Engineer: The target is a putative PIN-family toxin from a Segatella toxin-antitoxin system: MVYAVIDTNIFVSALITHNSNASTVRVLESLFLHRIIPLYNDDIIKEYDEVLHRAKFKLSDDQICTVIELVKQNGIDSSRFPYAGEMPDEDDRVFYEVESVN

The starting design is a 93-residue minibinder: SPRILSSTVRILGEQNGRYIYLVEITKIDKDGNEKPVQVKVFPSEGSKRKYNLLAREEDENGDVRFYVAAVKLKEGETFKDLIEKIKEKILKQ

Where do they meet?

Analyst: The binder's strands lie across a mostly helical site. Binder F42, L54, F66 and V68 cover a hydrophobic patch that includes target L15, L28, F32 and L70, while binder K50 and R56 form salt bridges with target D62 and E29, respectively. All structures and binding effects here are computed estimates, untested by experiment.

Engineer: The first trial makes the binder swaps F42→E, E45→N and F66→V. What happens?

Analyst: The modelled interface deteriorates sharply, and no reliable pose emerges. In the starting design, F42 on strand 3 rests against target L70 and Q73, and F66 on strand 5 against target L28, E29 and F32. Losing both rings probably outweighs any relief of repulsion between binder E45 and target E69. The start remains the incumbent, the best design so far, on which each trial builds.

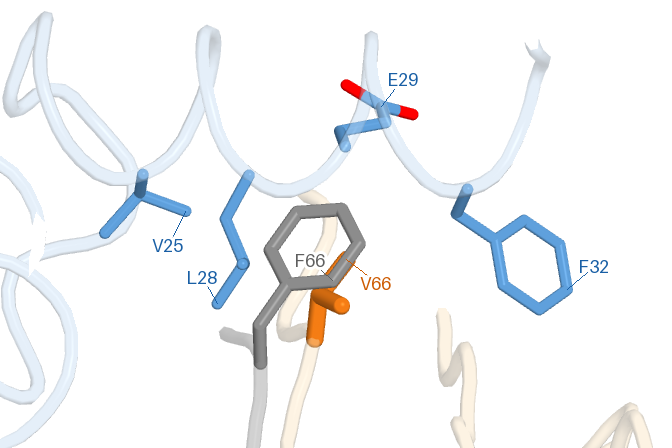
F66→V near target V25, L28, E29 and F32, with the old side chain gray, the new one orange and target residues blue. Dashes in these pictures mark polar contacts in a single prediction; the text goes by what most predictions agree on, which may be fewer bonds.

Engineer: What about K50→E, N52→L and V68→L?

Analyst: They are predicted to diminish binding greatly, leaving the binder's placement uncertain. Glutamate would face its own charge at target D62, and leucine cannot make N52's hydrogen bonds to target T66 and E69. Either could contribute, as could the extra bulk at binder position 68.

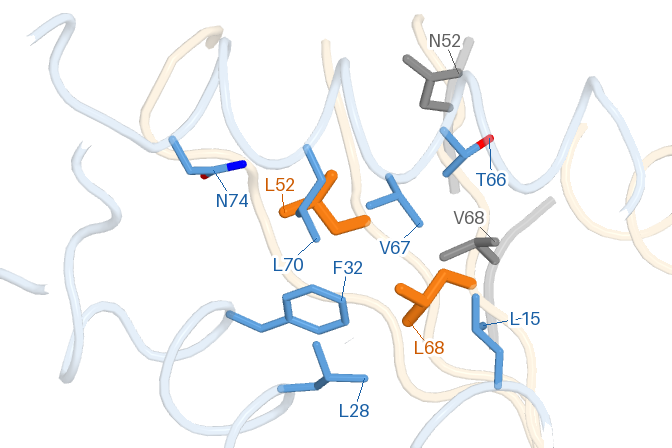
V68→L and N52→L with target L15, T66, V67 and L70.

Engineer: And S44→T, Y51→W and E60→K?

Analyst: The modelled interface improves, and all three join the incumbent. The contacts don't explain why: loop residue 44 trades a hydrogen bond to target E69 for a glancing touch, and the other positions have no lasting contact before or after.

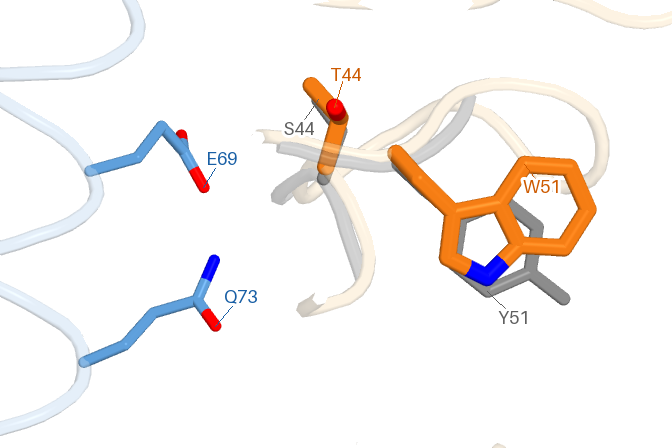
S44→T and Y51→W with target E69 and Q73.

Engineer: How do K40→N, V64→L and V68→N fare?

Analyst: Predicted binding diminishes steeply, with no dependable pose. Asparagine may be too short to reproduce K40's hydrogen bonds from strand 3 to target H34 and the F32 backbone. At position 68, it puts a polar group where valine fitted against target Q63, T66 and V67.

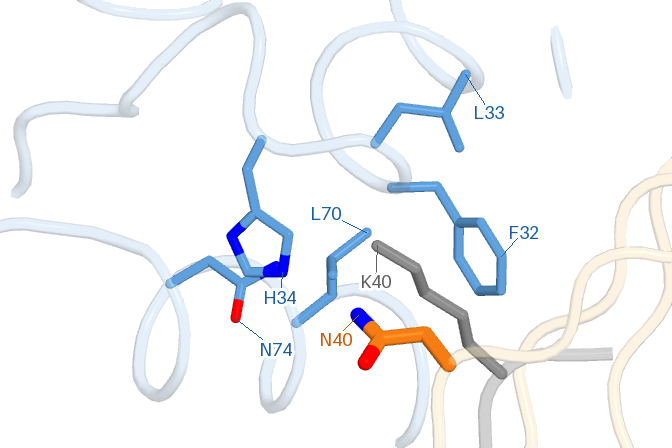
K40→N beside target F32, H34 and N74.

Engineer: What comes of Q15→K, E24→D and K40→M?

Analyst: Together they are predicted to boost binding, and they carry forward. On strand 1, K15 gives up glutamine's hydrogen bond to target Q73 but stays against it, and bonds to target Y40 and the backbone of K72 and G75. M40 exchanges lysine's hydrogen bonds for packing against target N74 as well as F32. Binder L12, I20 and L22 also gain contacts, though P43 and A69 lose backbone hydrogen bonds. D24 makes no steady contact, so the likelier contributors are an amine suited to backbone carbonyls and a flexible hydrophobic side chain.

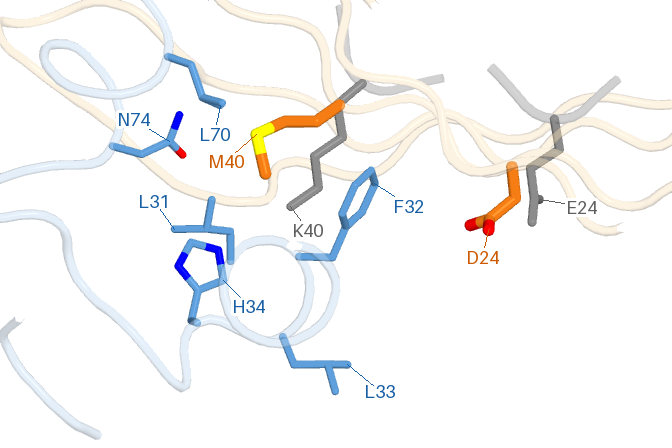
K40→M and E24→D with target F32, H34, L70 and N74.

Engineer: What do F42→M, F66→R and A70→V do?

Analyst: The modelled interface deteriorates badly, and the binder has no trustworthy placement. Arginine would bring a charge to the hydrophobic surface of target V25, L28 and F32, while methionine removes the flat ring lying over target T66, E69, L70 and Q73.

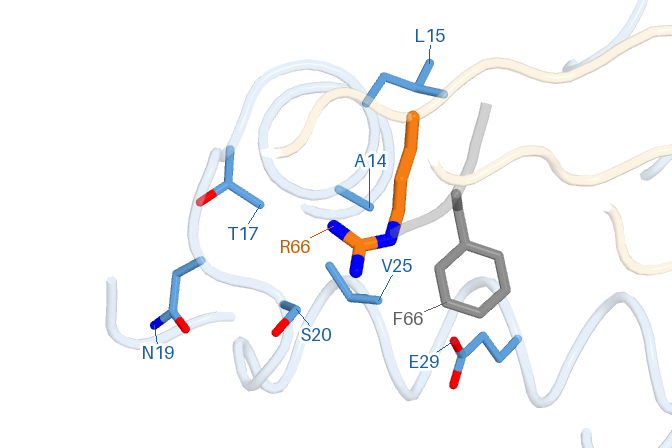
F66→R among target A14, L15, S20, V25 and E29.

Engineer: And L12→P, F42→I and F66→L?

Analyst: These are expected to diminish binding heavily, with the pose unresolved. Positions 42 and 66 stay hydrophobic, which suggests that shape matters too. However, proline could also distort strand 1, where L12 meets target H34.

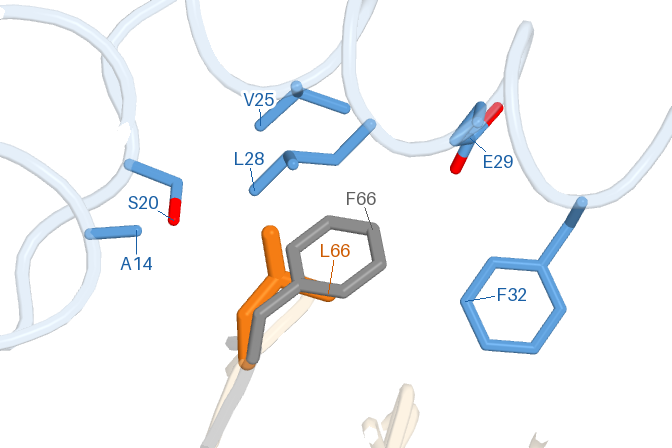
F66→L overlaid on the earlier pose, near target V25, L28 and F32.

Engineer: How about S47→D, D63→N and I86→V?

Analyst: The modelled interface improves, making this the incumbent. N63 on strand 5 just grazes target N19, while the loop and helix swaps at 47 and 86 make no steady contact. Binder M40 gains packing with target L70, and binder A70 loses it with target D62. These small shifts offer no clear explanation.

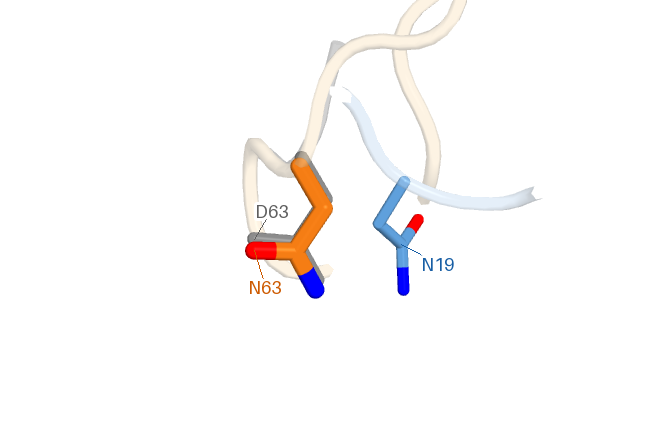
D63→N beside target N19.

Engineer: What follows from R56→Y, R65→H and V68→R?

Analyst: Predicted binding diminishes greatly, and no pose is convincing. Tyrosine cannot keep R56's salt bridge from strand 4 to target E29, and arginine is probably too large for valine's place against target L15, Q63 and T66.

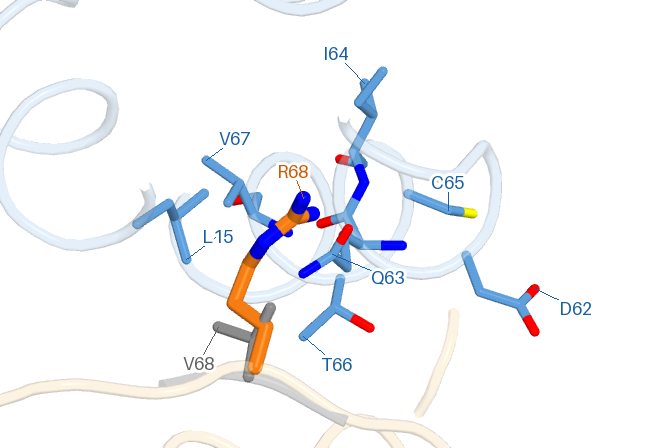
V68→R overlaid on the earlier pose, near target L15, Q63 and T66.

Engineer: Suppose the swaps are K15→H, V64→Y and A70→L.

Analyst: The modelled interface deteriorates severely. With no reliable pose, the reasons are tentative: histidine may not reach the backbone of target K72 and G75, and tyrosine may crowd the spot where V64 touches target V25 and pairs backbone to backbone with target S20.

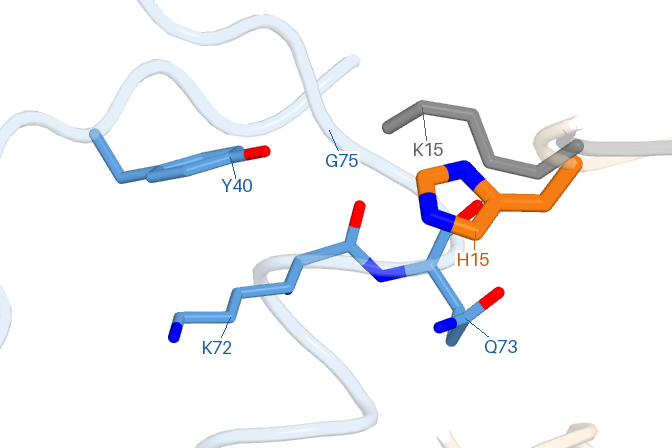
K15→H overlaid on the earlier pose, near target Y40, K72, Q73 and G75.

Engineer: And E45→Y, F66→V and A70→L?

Analyst: They are predicted to diminish binding sharply, and the placement is unsettled. Valine probably cannot span target S20, V25, L28 and F32 as F66 does. As in the first trial, removing the negative charge near target E69 fails to rescue a design carrying V66.

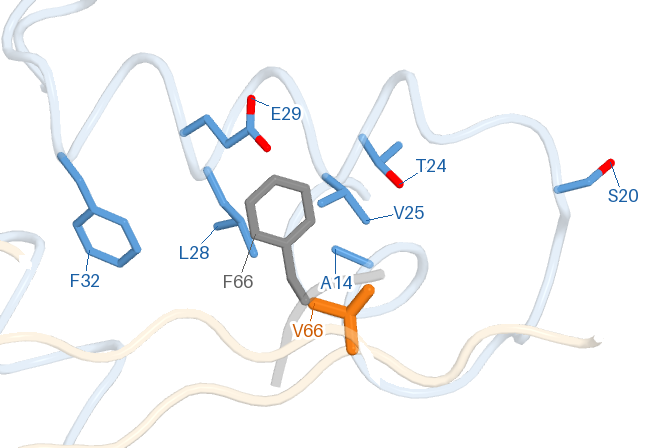
F66→V with target S20, V25, L28 and F32.

Engineer: What happens with L12→F, N52→L and V64→L?

Analyst: The modelled interface deteriorates markedly. F12 reaches beyond target H34 to Q73 and N74, but L52 loses the hydrogen bond to target T66 and lies against target D62 and C65. L64 still touches target V25, yet loses the backbone pairing with target S20. The new packing apparently cannot make up for the lost hydrogen bonds.

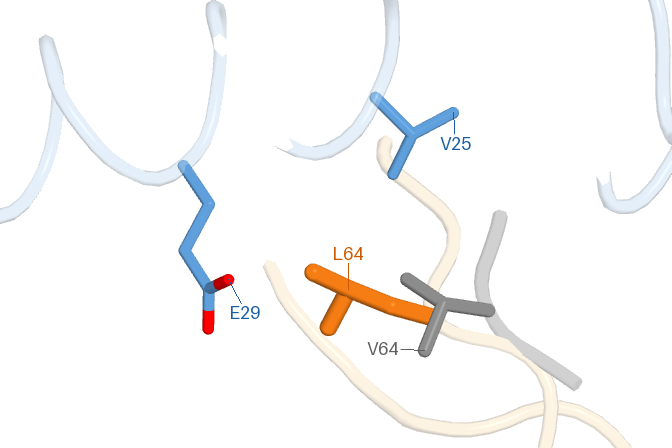
V64→L beside target V25 and E29.

Engineer: What about K15→E, N16→T and R65→K?

Analyst: Predicted binding diminishes, though less drastically. E15 loses lysine's hold on target K72, Q73 and G75, plausibly because a carboxylate cannot donate hydrogen bonds to backbone carbonyls. Binder R18 picks up a bond to target G75, perhaps softening the loss. Contacts at the other swapped positions hardly change.

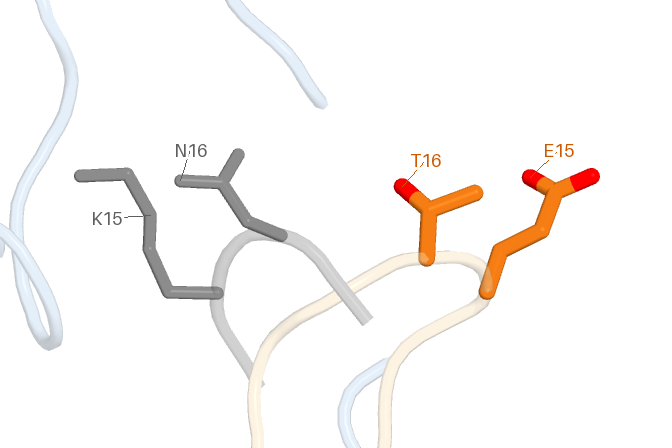
K15→E and N16→T, with the old binder overlaid on the new pose.

Engineer: How does a trial of K15→S, N52→L and R65→Y go?

Analyst: The modelled interface deteriorates greatly. S15 bonds to target Q73 instead of K72 and G75, and L52 touches target T66 without a hydrogen bond. Y65 settles against target H18, but binder I20 and M40 lose packing. N52→L recurs in large setbacks, which hints that the polar group matters.

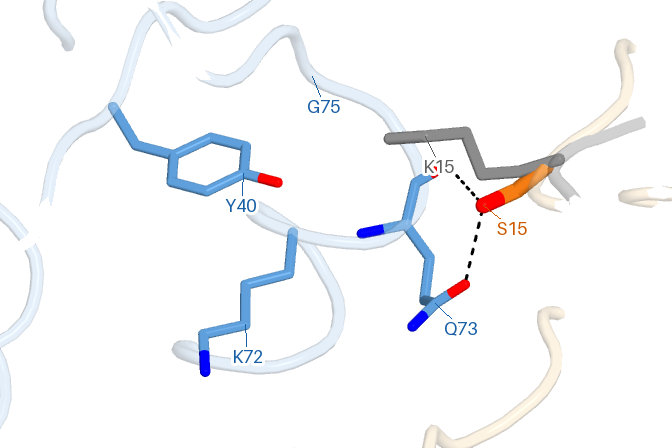
K15→S near target Y40, K72, Q73 and G75.

Engineer: And K15→Q, N52→G and F66→A?

Analyst: Computed binding diminishes steeply. Q15 keeps contact with target Q73 but loses the backbone bonds, G52 scarcely reaches target T66, and A66 only brushes target A14, L15 and L28. The small replacements probably leave too much of the site uncovered.

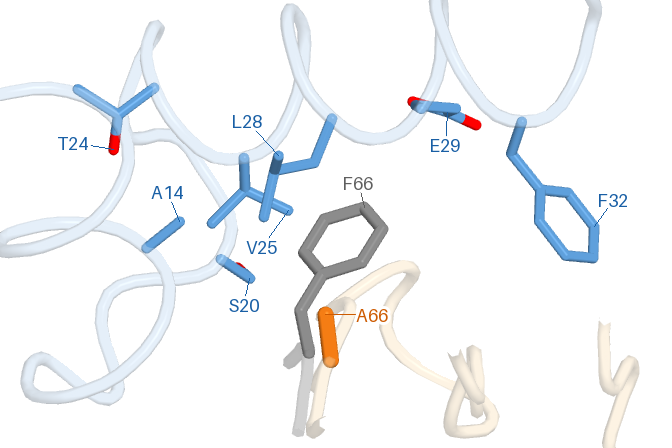
F66→A with target A14, V25, L28 and F32.

Engineer: What is the effect of L12→P, M40→Q and V68→I?

Analyst: The modelled interface deteriorates substantially. I68 keeps valine's partners, but P12 loses target H34, and Q40 retains only target F32. Binder K15 also loses its contacts, consistent with proline disturbing strand 1, although no swap is isolated here.

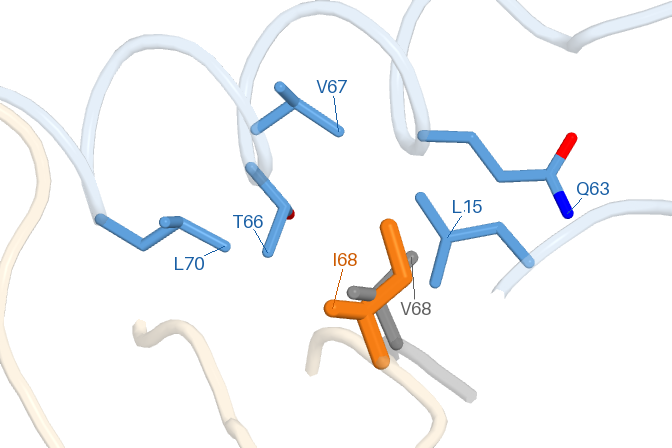
V68→I among target L15, Q63 and T66.

Engineer: How about K15→V, L54→H and D59→E?

Analyst: They are predicted to diminish binding severely, with no credible pose. Valine lacks lysine's hydrogen-bonding amine, and histidine would set a polar ring where L54, on strand 4, meets hydrophobic target F32 and L70.

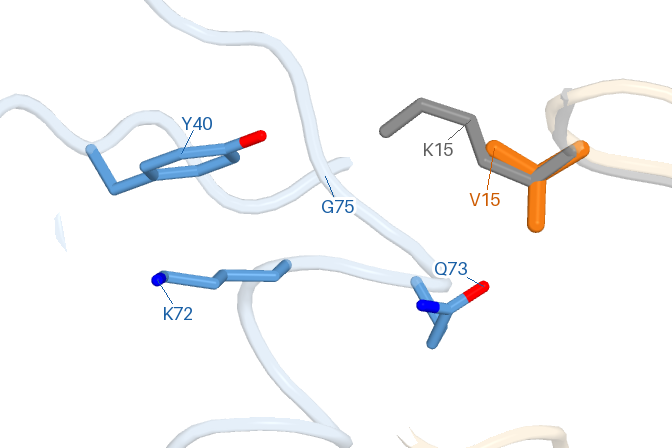
K15→V overlaid on the earlier pose, near target K72, Q73 and G75.

Engineer: And F42→Y, T44→N and F66→W?

Analyst: The modelled interface deteriorates sharply, and the pose is uncertain. Being aromatic may not suffice, since tyrosine adds a hydroxyl near target L70 and tryptophan adds bulk near target L28 and F32. Replacing T44, which rests on target E69, could contribute too.

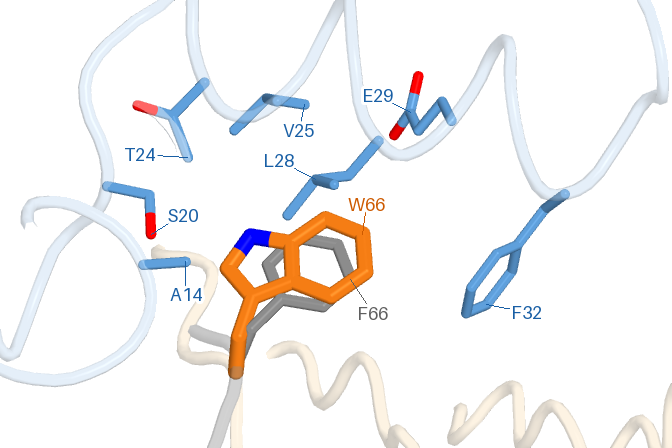
F66→W near target S20, V25, L28 and F32.

Engineer: What do I25→L, M40→K and T44→R give?

Analyst: Predicted binding is essentially unchanged, so the incumbent stays. R44 gains a salt bridge with target D62 and hydrogen bonds to its backbone and to target T66. K40 restores the bonds to target F32 and H34, while L25 has no steady contact. However, binder L12 loses its contact and K15 its backbone bonds, so gains and losses may cancel.

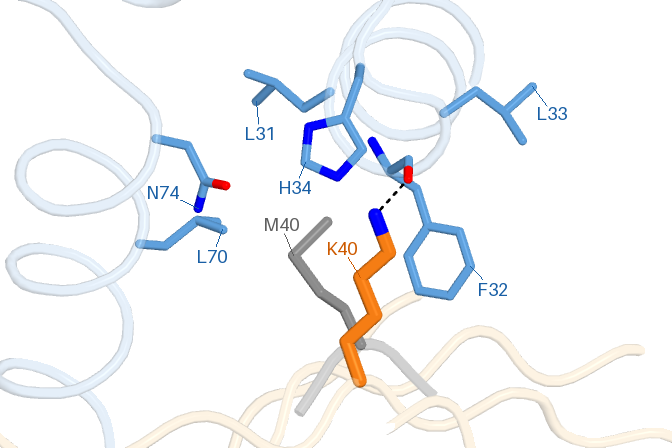
M40→K beside target F32, H34, L70 and N74.

Engineer: Which design is best overall?

Analyst: It carries Q15→K, E24→D, K40→M, S44→T, S47→D, Y51→W, E60→K, D63→N and I86→V. Its interface is modelled with confidence and improves greatly on the start.

Its sequence is: SPRILSSTVRILGEKNGRYIYLVDITKIDKDGNEKPVQVMVFPTEGDKRKWNLLAREEDKNGNVRFYVAAVKLKEGETFKDLIEKVKEKILKQ

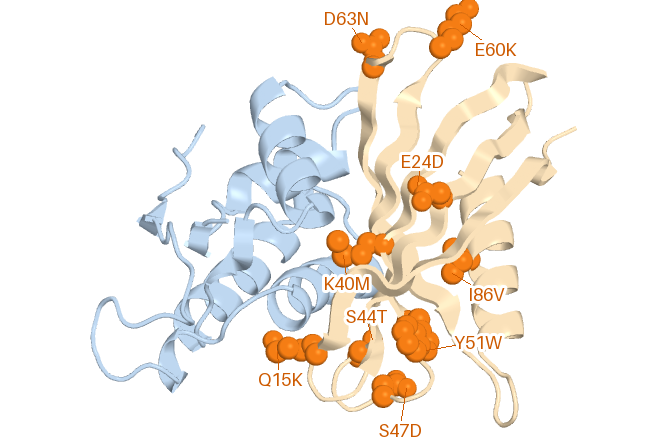
The final complex, with the target pale blue, the binder pale orange and side chains that differ from the start as orange spheres.

Engineer: What does this target want from a binder?

Analyst: The predictions favor a closely fitted hydrophobic center: phenylalanine at binder positions 42 and 66, leucine at 54 and valine at 68, covering target L15, V25, L28, F32 and L70. The swaps came in groups, and F42 never changed without F66, so individual preferences are inferences.

Around that center, they favor binder K15 donating hydrogen bonds to the backbone of target K72 and G75, binder N52 bonding to target T66, and a compact binder V64 whose backbone pairs with target S20. Positive side chains at binder 50 and 56 complement target D62 and E29. Position 40 appears to accept methionine or lysine, depending on the accompanying swaps.

The predictions argue against resizing or charging the central side chains, placing proline in strand 1, putting acids at binder 15 or 50, and trading the surrounding hydrogen bonds for hydrophobic bulk.